# Side-chain replacements in a minibinder against ribosomal RNA small subunit methyltransferase G

The binder covered a mostly helical surface of ribosomal RNA small subunit methyltransferase G from Desulfovibrionaceae, where aromatic and aliphatic side chains lay beside charged and polar ones. All structures and effects described here were computed, and none was measured by experiment.

Target sequence: MAEININAADILGAASKAGRKLKDNTAQDEGFKAATDQARVLAYYLTLLVKWNKSMNLVGPQGWEQVFHSLIIDSLHLADFLDSLELPSNPVTLDLGAGAGLPGIPLRALWQAGDYRLVESREKRCIFMRTALRMMKLPRTDVFQGRAEKIPSETLPADLILSKAFMPWKELLEFVKPMLAEQGRIVILSNDPAPSEQDLDGPGYELEDSMQYKAGDKTHYFWCLRRM

Starting minibinder, 91 residues: MTRREMAIYREKKLAKDHPKIAYLVKVALMIYDRSSGGEGDNPEYKKEDQKNIKKGLKYAMKFRNENANSKNDDLMDGVALIIFIMMLFAD

Predicted starting complex, target first:
Amino acid sequence: MAEININAADILGAASKAGRKLKDNTAQDEGFKAATDQARVLAYYLTLLVKWNKSMNLVGPQGWEQVFHSLIIDSLHLADFLDSLELPSNPVTLDLGAGAGLPGIPLRALWQAGDYRLVESREKRCIFMRTALRMMKLPRTDVFQGRAEKIPSETLPADLILSKAFMPWKELLEFVKPMLAEQGRIVILSNDPAPSEQDLDGPGYELEDSMQYKAGDKTHYFWCLRRM
Amino acid sequence: MTRREMAIYREKKLAKDHPKIAYLVKVALMIYDRSSGGEGDNPEYKKEDQKNIKKGLKYAMKFRNENANSKNDDLMDGVALIIFIMMLFAD
């Protein structure tokens, strides 16, 4: 049996099949913004994830195409969604319950603004993420191994908090409130539509924006909630 | 500099202060070279390589966890390279 060897062309083809195009940018900054460089490091991440998943159960899907179209695609949509928000130019971002780094690590290949910290308590997931980050050379991106309650106060407040399946959203909103900057946002990745404005009023948040998209036969949602 | 050249540089730089990590970088590179050259299909090399992968991953992953907050970039790059290569070729 041939080993899986995913390359940049595979990534570009998979994105195109999903109706997405990676941006090709001639920026002169230290980061990499060319679509081919983004695709190359995404291919690298996906290859590593599929290989490690055989022994670590990091994600549910087993084949790289399934992983791309059910999981990596979230990061492509999220990069565009975050670009549409009026975030500070160098935001402090926390990714709570980062797992194997989905959506955060592929997101950072596409969206490299500010400082980005992946928060995860499980040892093997942190080792995977740290290995991926070192090999991908993503700027200003690191892993905090520990419980979210133990995040060092010097990295707070956060301008942006990202969460996918970390905690029920009502509990999450209360938990993150002291961690957010005054105009901070939390973006929740969910299988459900955003809560009503009435349901958000009590916790002291307002819905700034939301989006949805089809990923296979499922609908995925992003909710951007701003602290009042 | 190529990824291979960078790996050789890191191995040489680590040999004095971190000889076990330097050794494991060398082992990982040898496994990488064998697999790229087609010699990895040899049953004797494959058996030996899988034994070394299992031992190397156990050591390197334990080392990474115990040194989670290390700021020694050359050391942590070497550790990451070991883990990456050995996971890539693990059965």
């Amino acid at each position: 049996m041939a080993e899986i060897n995913i390359n940049a062309a595979d990534i570009l083809g998979a994105a195109s099949k999903a109706g997405r195009k990676l941006k090709d940018n001639t920026a002169q900054d230290e980061g990499f913004k060319a679509a081919t460089d983004q695709a190359r490091v995404l291919a690298y991440y996906l290859t590593l994830l599929v290989k490690w998943n055989k022994s670590m159960n990091l994600v549910g899907p087993q084949g790289w195409e399934q992983v791309f179209h059910s999981l990596i695609i979230d990061s492509l949509h999220l990069a565009d969604f975050l670009d549409s928000l009026e975030l500070p130019s160098n935001p402090v971002t926390l990714d709570l319950g980062a797992g194997a780094g989905l959506p955060g690590i592929p997101l950072r290949a596409l969206w490299q603004a500010g400082d980005y910290r992946l928060v995860e308590s499980r040892e093997k997931r942190c080792i995977f993420m740290r290995t991926a980050l070192r090999m991908m050379k993503l700027p200003r991106t690191d892993v905090f191994q520990g419980r979210a309650e133990k995040i060092p106060s010097e990295t707070l407040p956060a301008d942006l908090i990202l969460s996918k399946a970390f905690m029920p959203w009502k509990e999450l909103l209360e938990f993150v409130k002291p961690m957010l900057a005054e105009q901070g946002r939390i973006v929740i990745l969910s299988n459900d539509p955003a809560p009503s404005e009435q349901d958000l009023d009590g916790p002291g948040y307002e819905l700034e924006d939301s989006m949805q998209y089809k990923a296979g036969d499922k609908t995925h949602y992003f909710w951007c909630l701003r602290r009042m | 500099m190529t990824r291979r050249e960078m790996a050789i540089y890191r191995e040489k730089k680590l040999a004095k202060d971190h000889p076990k990590i330097a050794y494991l970088v060398k082992v990982a590179l040898m496994i990488y070279d064998r697999s790229s050259g087609g010699e990895g299909d040899n049953p004797e090399y494959k058996k030996e390589d899988q034994k070394n992968i299992k031992k190397g991953l156990k050591y390197a992953m334990k080392f990474r966890n115990e040194n989670a907050n290390s700021k020694n970039d050359d050391l942590m790059d070497g550790v990451a390279l070991i883990i990456f290569i050995m996971m890539l070729f693990a059965d």

## Helices 3 and 4 and the loop between them

The I83V variant was predicted to bind far worse than the start and was dropped. Binder Ile83, in helix 4, had rested against target Trp52 and Thr131, and the variant could not be placed reliably on the target. Valine is one carbon smaller and may have filled this site less well.

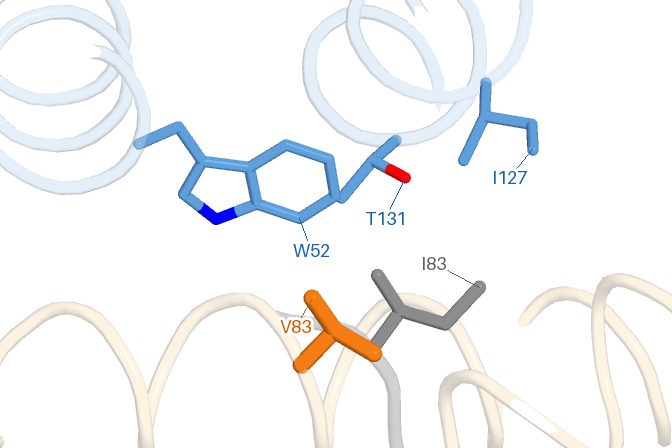
I83V beside target Trp52, Ile127 and Thr131, with the old side chain gray, the new one orange and target residues blue. Throughout, dashed lines are the polar contacts of just the one model drawn; the text follows the consensus of the predictions, so the two can differ.

Carrying A68D+D73E, the binder formed a weaker predicted interaction than the start. Its loop residue Ala68 had grazed target Arg130 and Gln145, while its Asp73 had formed a salt bridge with target Arg134. Although acidic groups might seem suited to these arginines, no dependable binding geometry emerged, and neither replacement could be blamed alone.

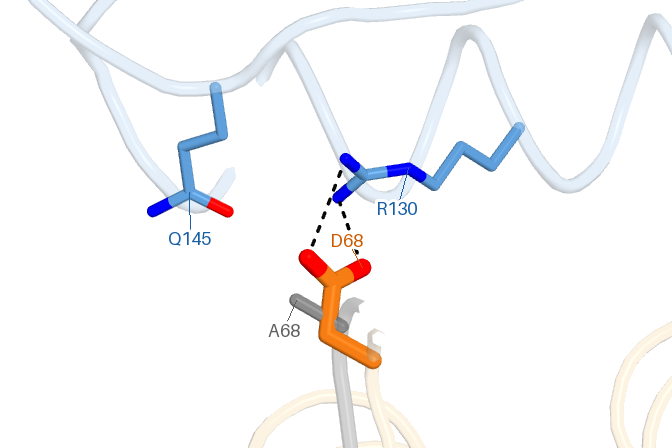
A68D near target Arg130 and Gln145.

In terms of predicted binding, R64K+D77A made the binder far inferior to the start. Binder Arg64 had lain against target Ile127 and Arg130, and binder Asp77 had paired with target Arg134. The new complex was too uncertain to interpret, but removing a salt bridge while leaving a positive charge near target Arg130 was plausibly unfavorable.

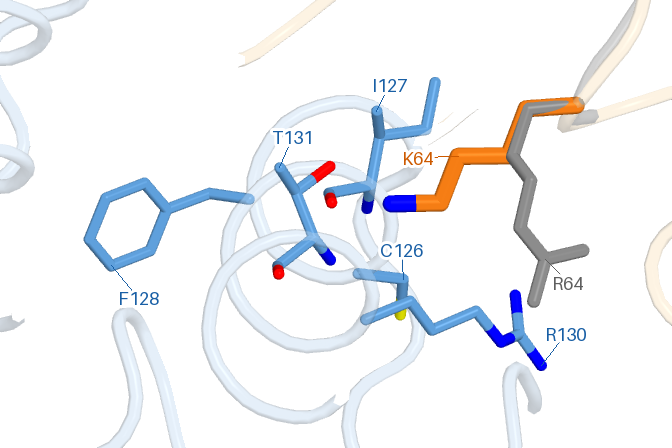
R64K laid onto the earlier design's pose, near target Ile127, Arg130 and Thr131.

R64Q was modelled as a far better binder and became the best design so far. Binder Gln64, in helix 3, kept the contact with target Ile127 and added a hydrogen bond to target Thr131. The neutral amide probably relieved repulsion from target Arg130. Elsewhere, binder Arg3 gained packing against target Tyr44, and binder Ala68 against target Arg130.

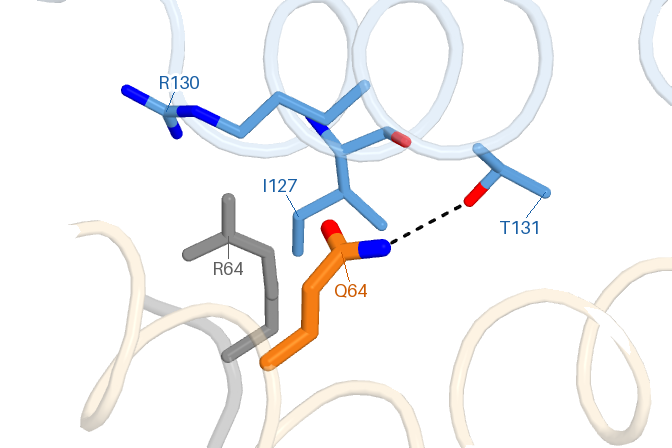
R64Q beside target Ile127, Arg130 and Thr131.

## The C-terminal region and helix 1

Versus the R64Q design, F84Y was predicted to bind about equally well and was not retained. Binder Phe84 had contacted target Tyr44, Leu48 and Met135, and tyrosine kept the latter two. Binder Arg3 lost its packing against target Tyr44, and binder Asn65 its hydrogen bond to target Glu123. Either aromatic ring apparently suited this hydrophobic patch.

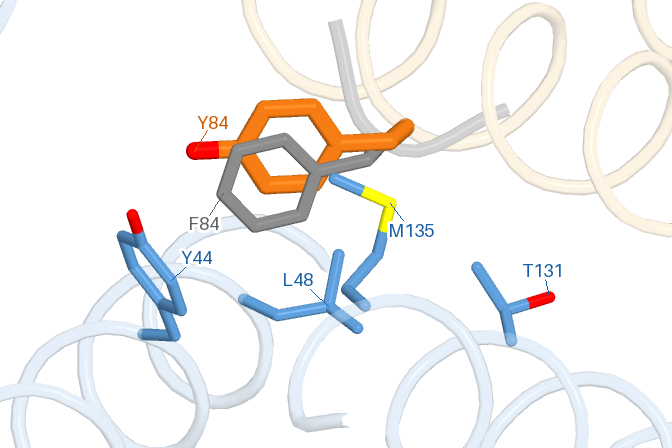
F84Y among target Tyr44, Leu48, Thr131 and Met135.

The A90Q variant showed no clear gain or loss in computed binding and was set aside. Both residues at this binder loop position hydrogen-bonded to target Lys51 through the backbone, which may explain why the side chain mattered little.

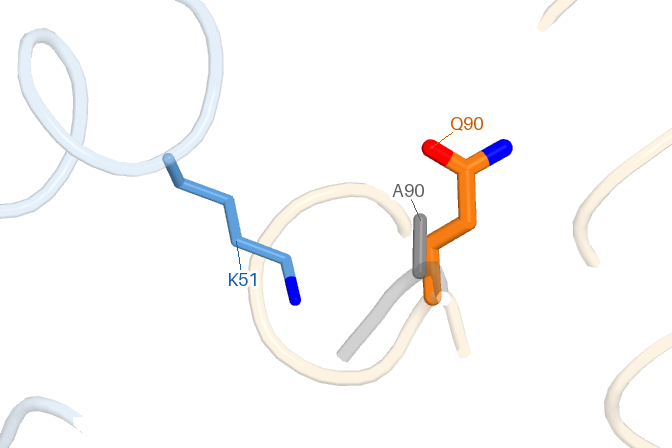
A90Q beside target Lys51.

With R3D+R10Y, the predicted interaction was stronger than that of the best design so far, and both replacements were carried forward. In binder helix 1, Arg3 had sat near target Arg40, and Arg10 near target Lys137. Binder Asp3 gave up a hydrogen bond and packing with target Tyr44, only brushing that residue and Met135. Binder Tyr10 made no lasting contact, while binder Leu81 came to rest against target Met135. Less charge repulsion was a likely explanation, though the two contributions were not separated.

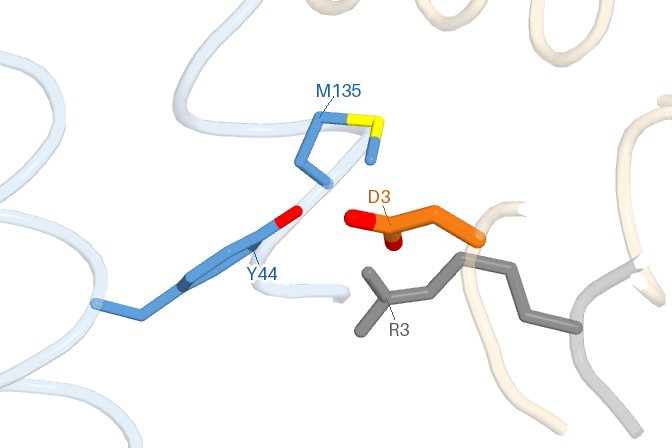
R3D near target Tyr44 and Met135, with the old binder laid onto the new pose.

## The aspartates of helix 4

For binding the target, D73K+I83V was expected to be far inferior to the best design so far. Binder Lys73 hardly reached target Arg134, replacing a salt bridge with a like charge. Binder Val83 still contacted target Trp52 and Thr131. The charge reversal probably hurt, but I83V had fared badly alone and could have contributed.

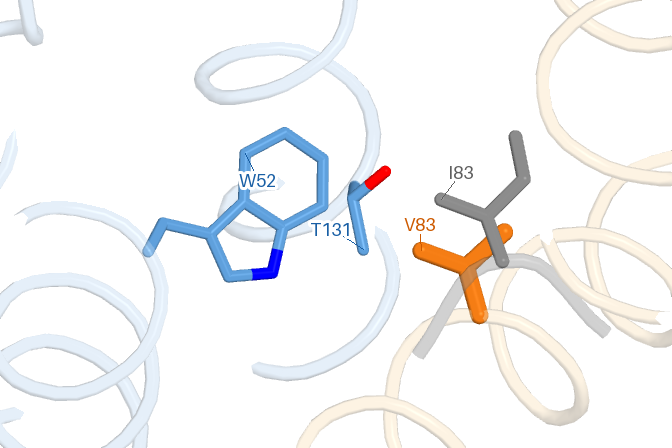
I83V beside target Trp52 and Thr131.

D77E was computed to be a much worse binder. Binder Asp77 had formed salt bridges with target Arg134 and Lys137, whereas glutamate lost both and lay against target Met135. Because the charge was unchanged, the extra methylene presumably moved the carboxylate out of position.

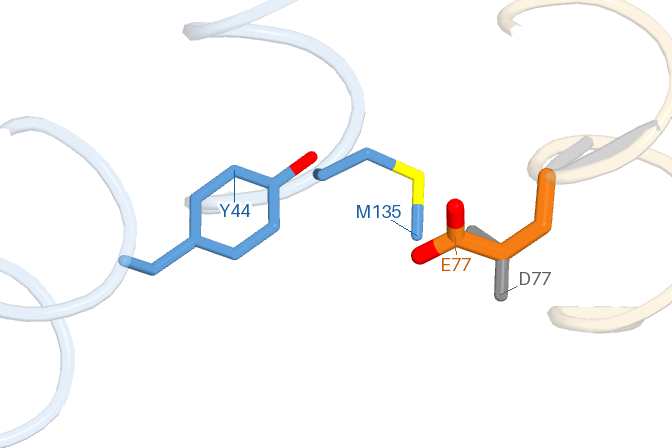
D77E near target Tyr44 and Met135, with the old binder laid onto the new pose.

## The end of helix 3

Against the best design so far, Q64M+A68I bound about as well in the prediction and was not adopted. Binder Met64 touched target Ile127 and Arg130, as glutamine had, but lacked the hydrogen bond to target Thr131. Binder Ile68 preserved alanine's contact with target Arg130. This suggested that neutrality at binder position 64 mattered more than the hydrogen bond, unless the isoleucine offset a loss.

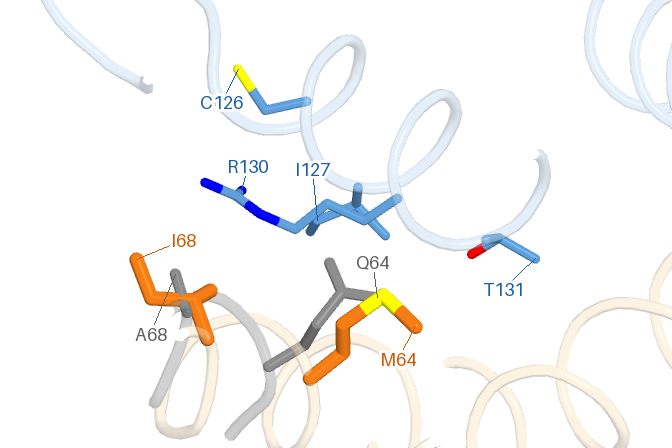
Q64M+A68I near target Cys126, Ile127, Arg130 and Thr131.

The N65T variant was predicted to bind better and was kept, joining R64Q and R3D+R10Y. Binder Asn65 had both packed against and hydrogen-bonded to target Glu123, and threonine retained only the hydrogen bond. A hydroxyl is a good partner for a carboxylate, but the contacts did not explain the gain.

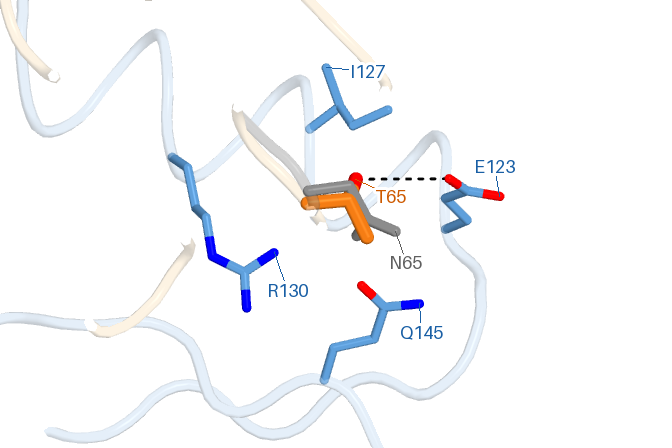
N65T near target Glu123, Ile127, Arg130 and Gln145.

Carrying M61L, the binder formed a far weaker modelled interaction than the N65T design. Binder Met61 had leaned on target Ile127, whereas leucine met target Trp52 instead. Binder Gln64 also lost its packing against target Ile127 and Arg130, and binder Thr65 its hydrogen bond to target Glu123. The branched side chain may have unsettled this whole stretch of helix.

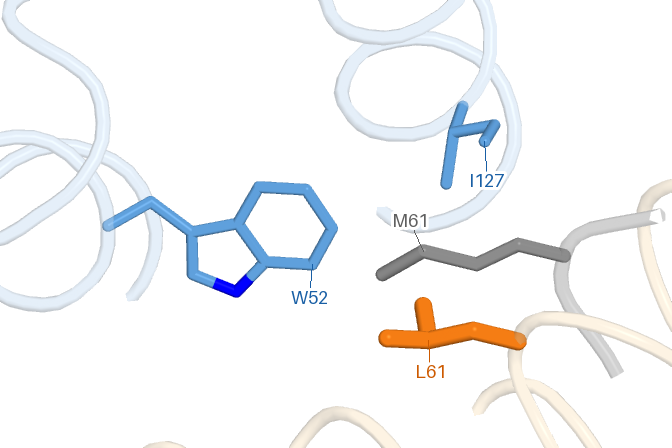
M61L beside target Trp52 and Ile127.

In predicted binding, M6L+M61V left the binder far inferior to the best design so far. Binder Met6 had skimmed target Met135, and leucine there had no consistent partner. Binder Val61 still reached target Ile127, but binder Gln64 no longer packed there, and binder Thr65 lost its bond to target Glu123. The resemblance to M61L pointed to the valine, although M6L was not tested separately.

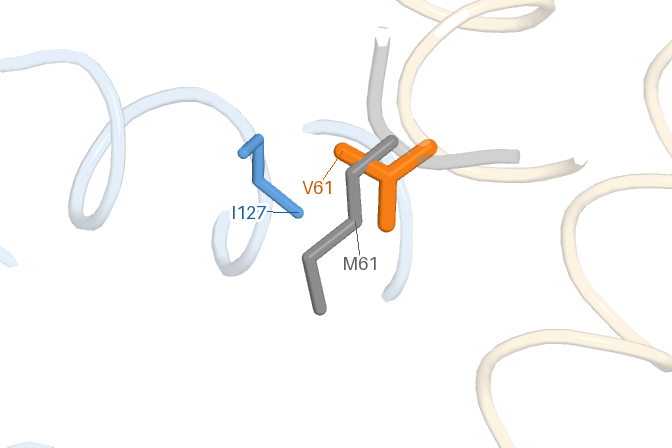
M61V beside target Ile127.

## The rim and center of the interface

F89K was computed to be a roughly neutral change and was not carried forward. Binder Phe89, in helix 4, had made no persistent contact, while lysine formed a salt bridge with target Glu3. A charge pair at the rim may have offered little over contact with water.

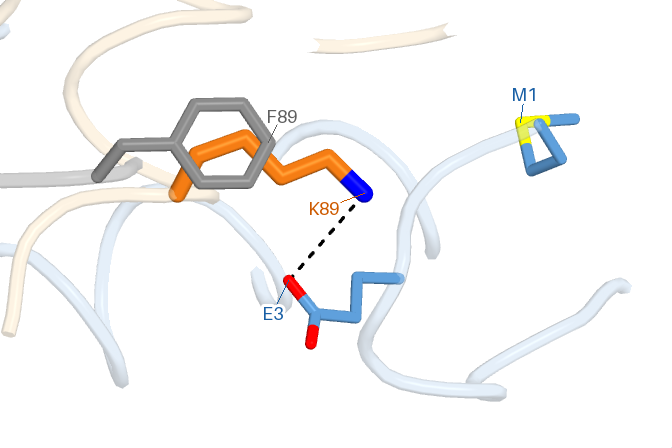
F89K near target Met1 and Glu3.

Versus the best design so far, M61W was predicted to bind worse. Binder Trp61 kept methionine's contact with target Ile127 and added target Trp52 and Lys124, so the contacts alone did not account for the decline. Taken with the larger losses in the leucine and valine designs, it suggested that a flexible, unbranched chain fitted best.

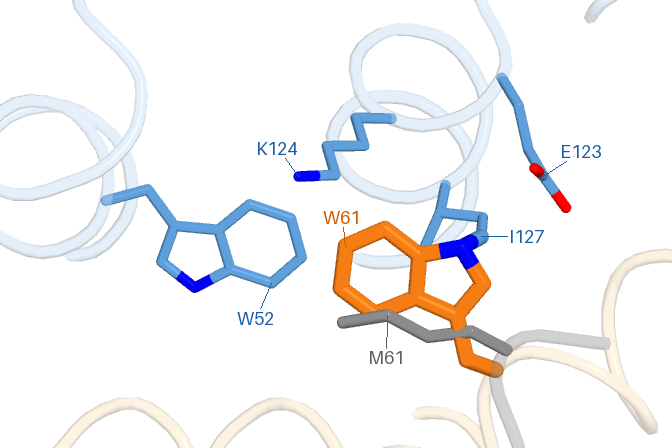
M61W among target Trp52, Glu123, Lys124 and Ile127.

The Y45D+Q50E variant brought no evident gain or loss in predicted binding and was left behind. Neither position in binder helix 3 engaged the target steadily before or after, so the added negative charges were probably too distant to matter.

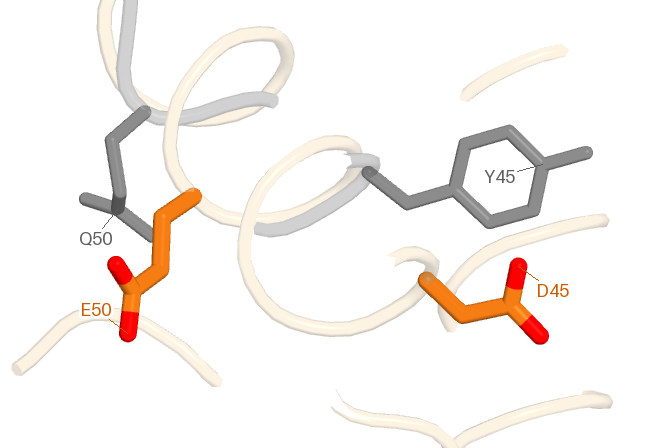
Y45D+Q50E, with no target residue close enough to be drawn.

With D77G+L88I, the computed interaction was far weaker than that of the best design so far. Binder Gly77 lost the salt bridges to target Arg134 and Lys137, and glycine also tends to destabilize helices. Binder Leu88 had lightly touched target Lys51, and isoleucine made similarly faint contact with target Glu3, Thr47 and Lys51. Loss of the aspartate was the likelier cause, though this design did not isolate it.

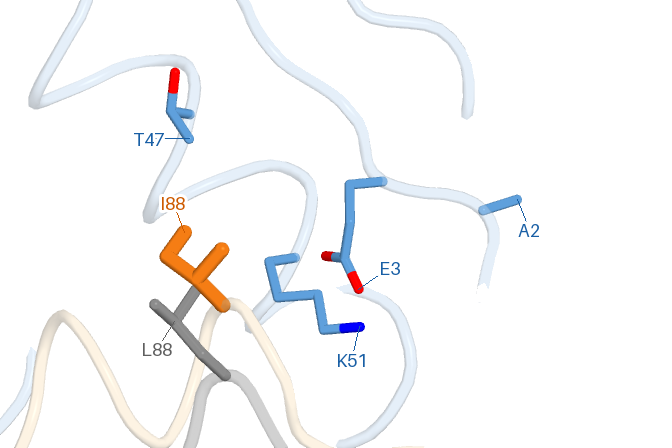
L88I near target Ala2, Glu3, Thr47 and Lys51.

## The whole interface

The best design overall carried R3D+R10Y+R64Q+N65T. It was predicted to bind far better than the start, with a confidently modelled interface.

Final sequence: MTDREMAIYYEKKLAKDHPKIAYLVKVALMIYDRSSGGEGDNPEYKKEDQKNIKKGLKYAMKFQTENANSKNDDLMDGVALIIFIMMLFAD

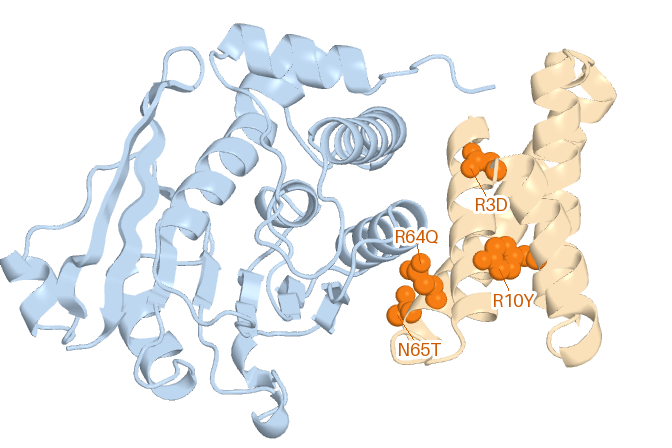
The final complex, with the target pale blue, the binder pale orange and side chains that differ from the start as orange spheres.

The predictions favored a binder that combined hydrophobic packing with precisely placed acids. In binder helix 4, Ile83 and Met87 covered target Trp52, an aromatic ring at binder position 84 met target Leu48 and Met135, and binder Met76, Ala80 and Leu81 packed along target Thr131, Arg134 and Met135. Aspartate was preferred at binder positions 73 and 77, facing target Arg134, with the clearest evidence at 77, which also reached target Lys137.

In binder helix 3, the favored residues were methionine at 61 against target Ile127, an uncharged side chain such as glutamine at 64 beside target Arg130, and threonine at 65 bonded to target Glu123. The predictions argued against positive binder charges near target Arg40, Arg130, Arg134 and Lys137. They also disfavored shortening binder Ile83, lengthening or removing the side chain of binder Asp77, and placing a branched or bulky residue at binder position 61.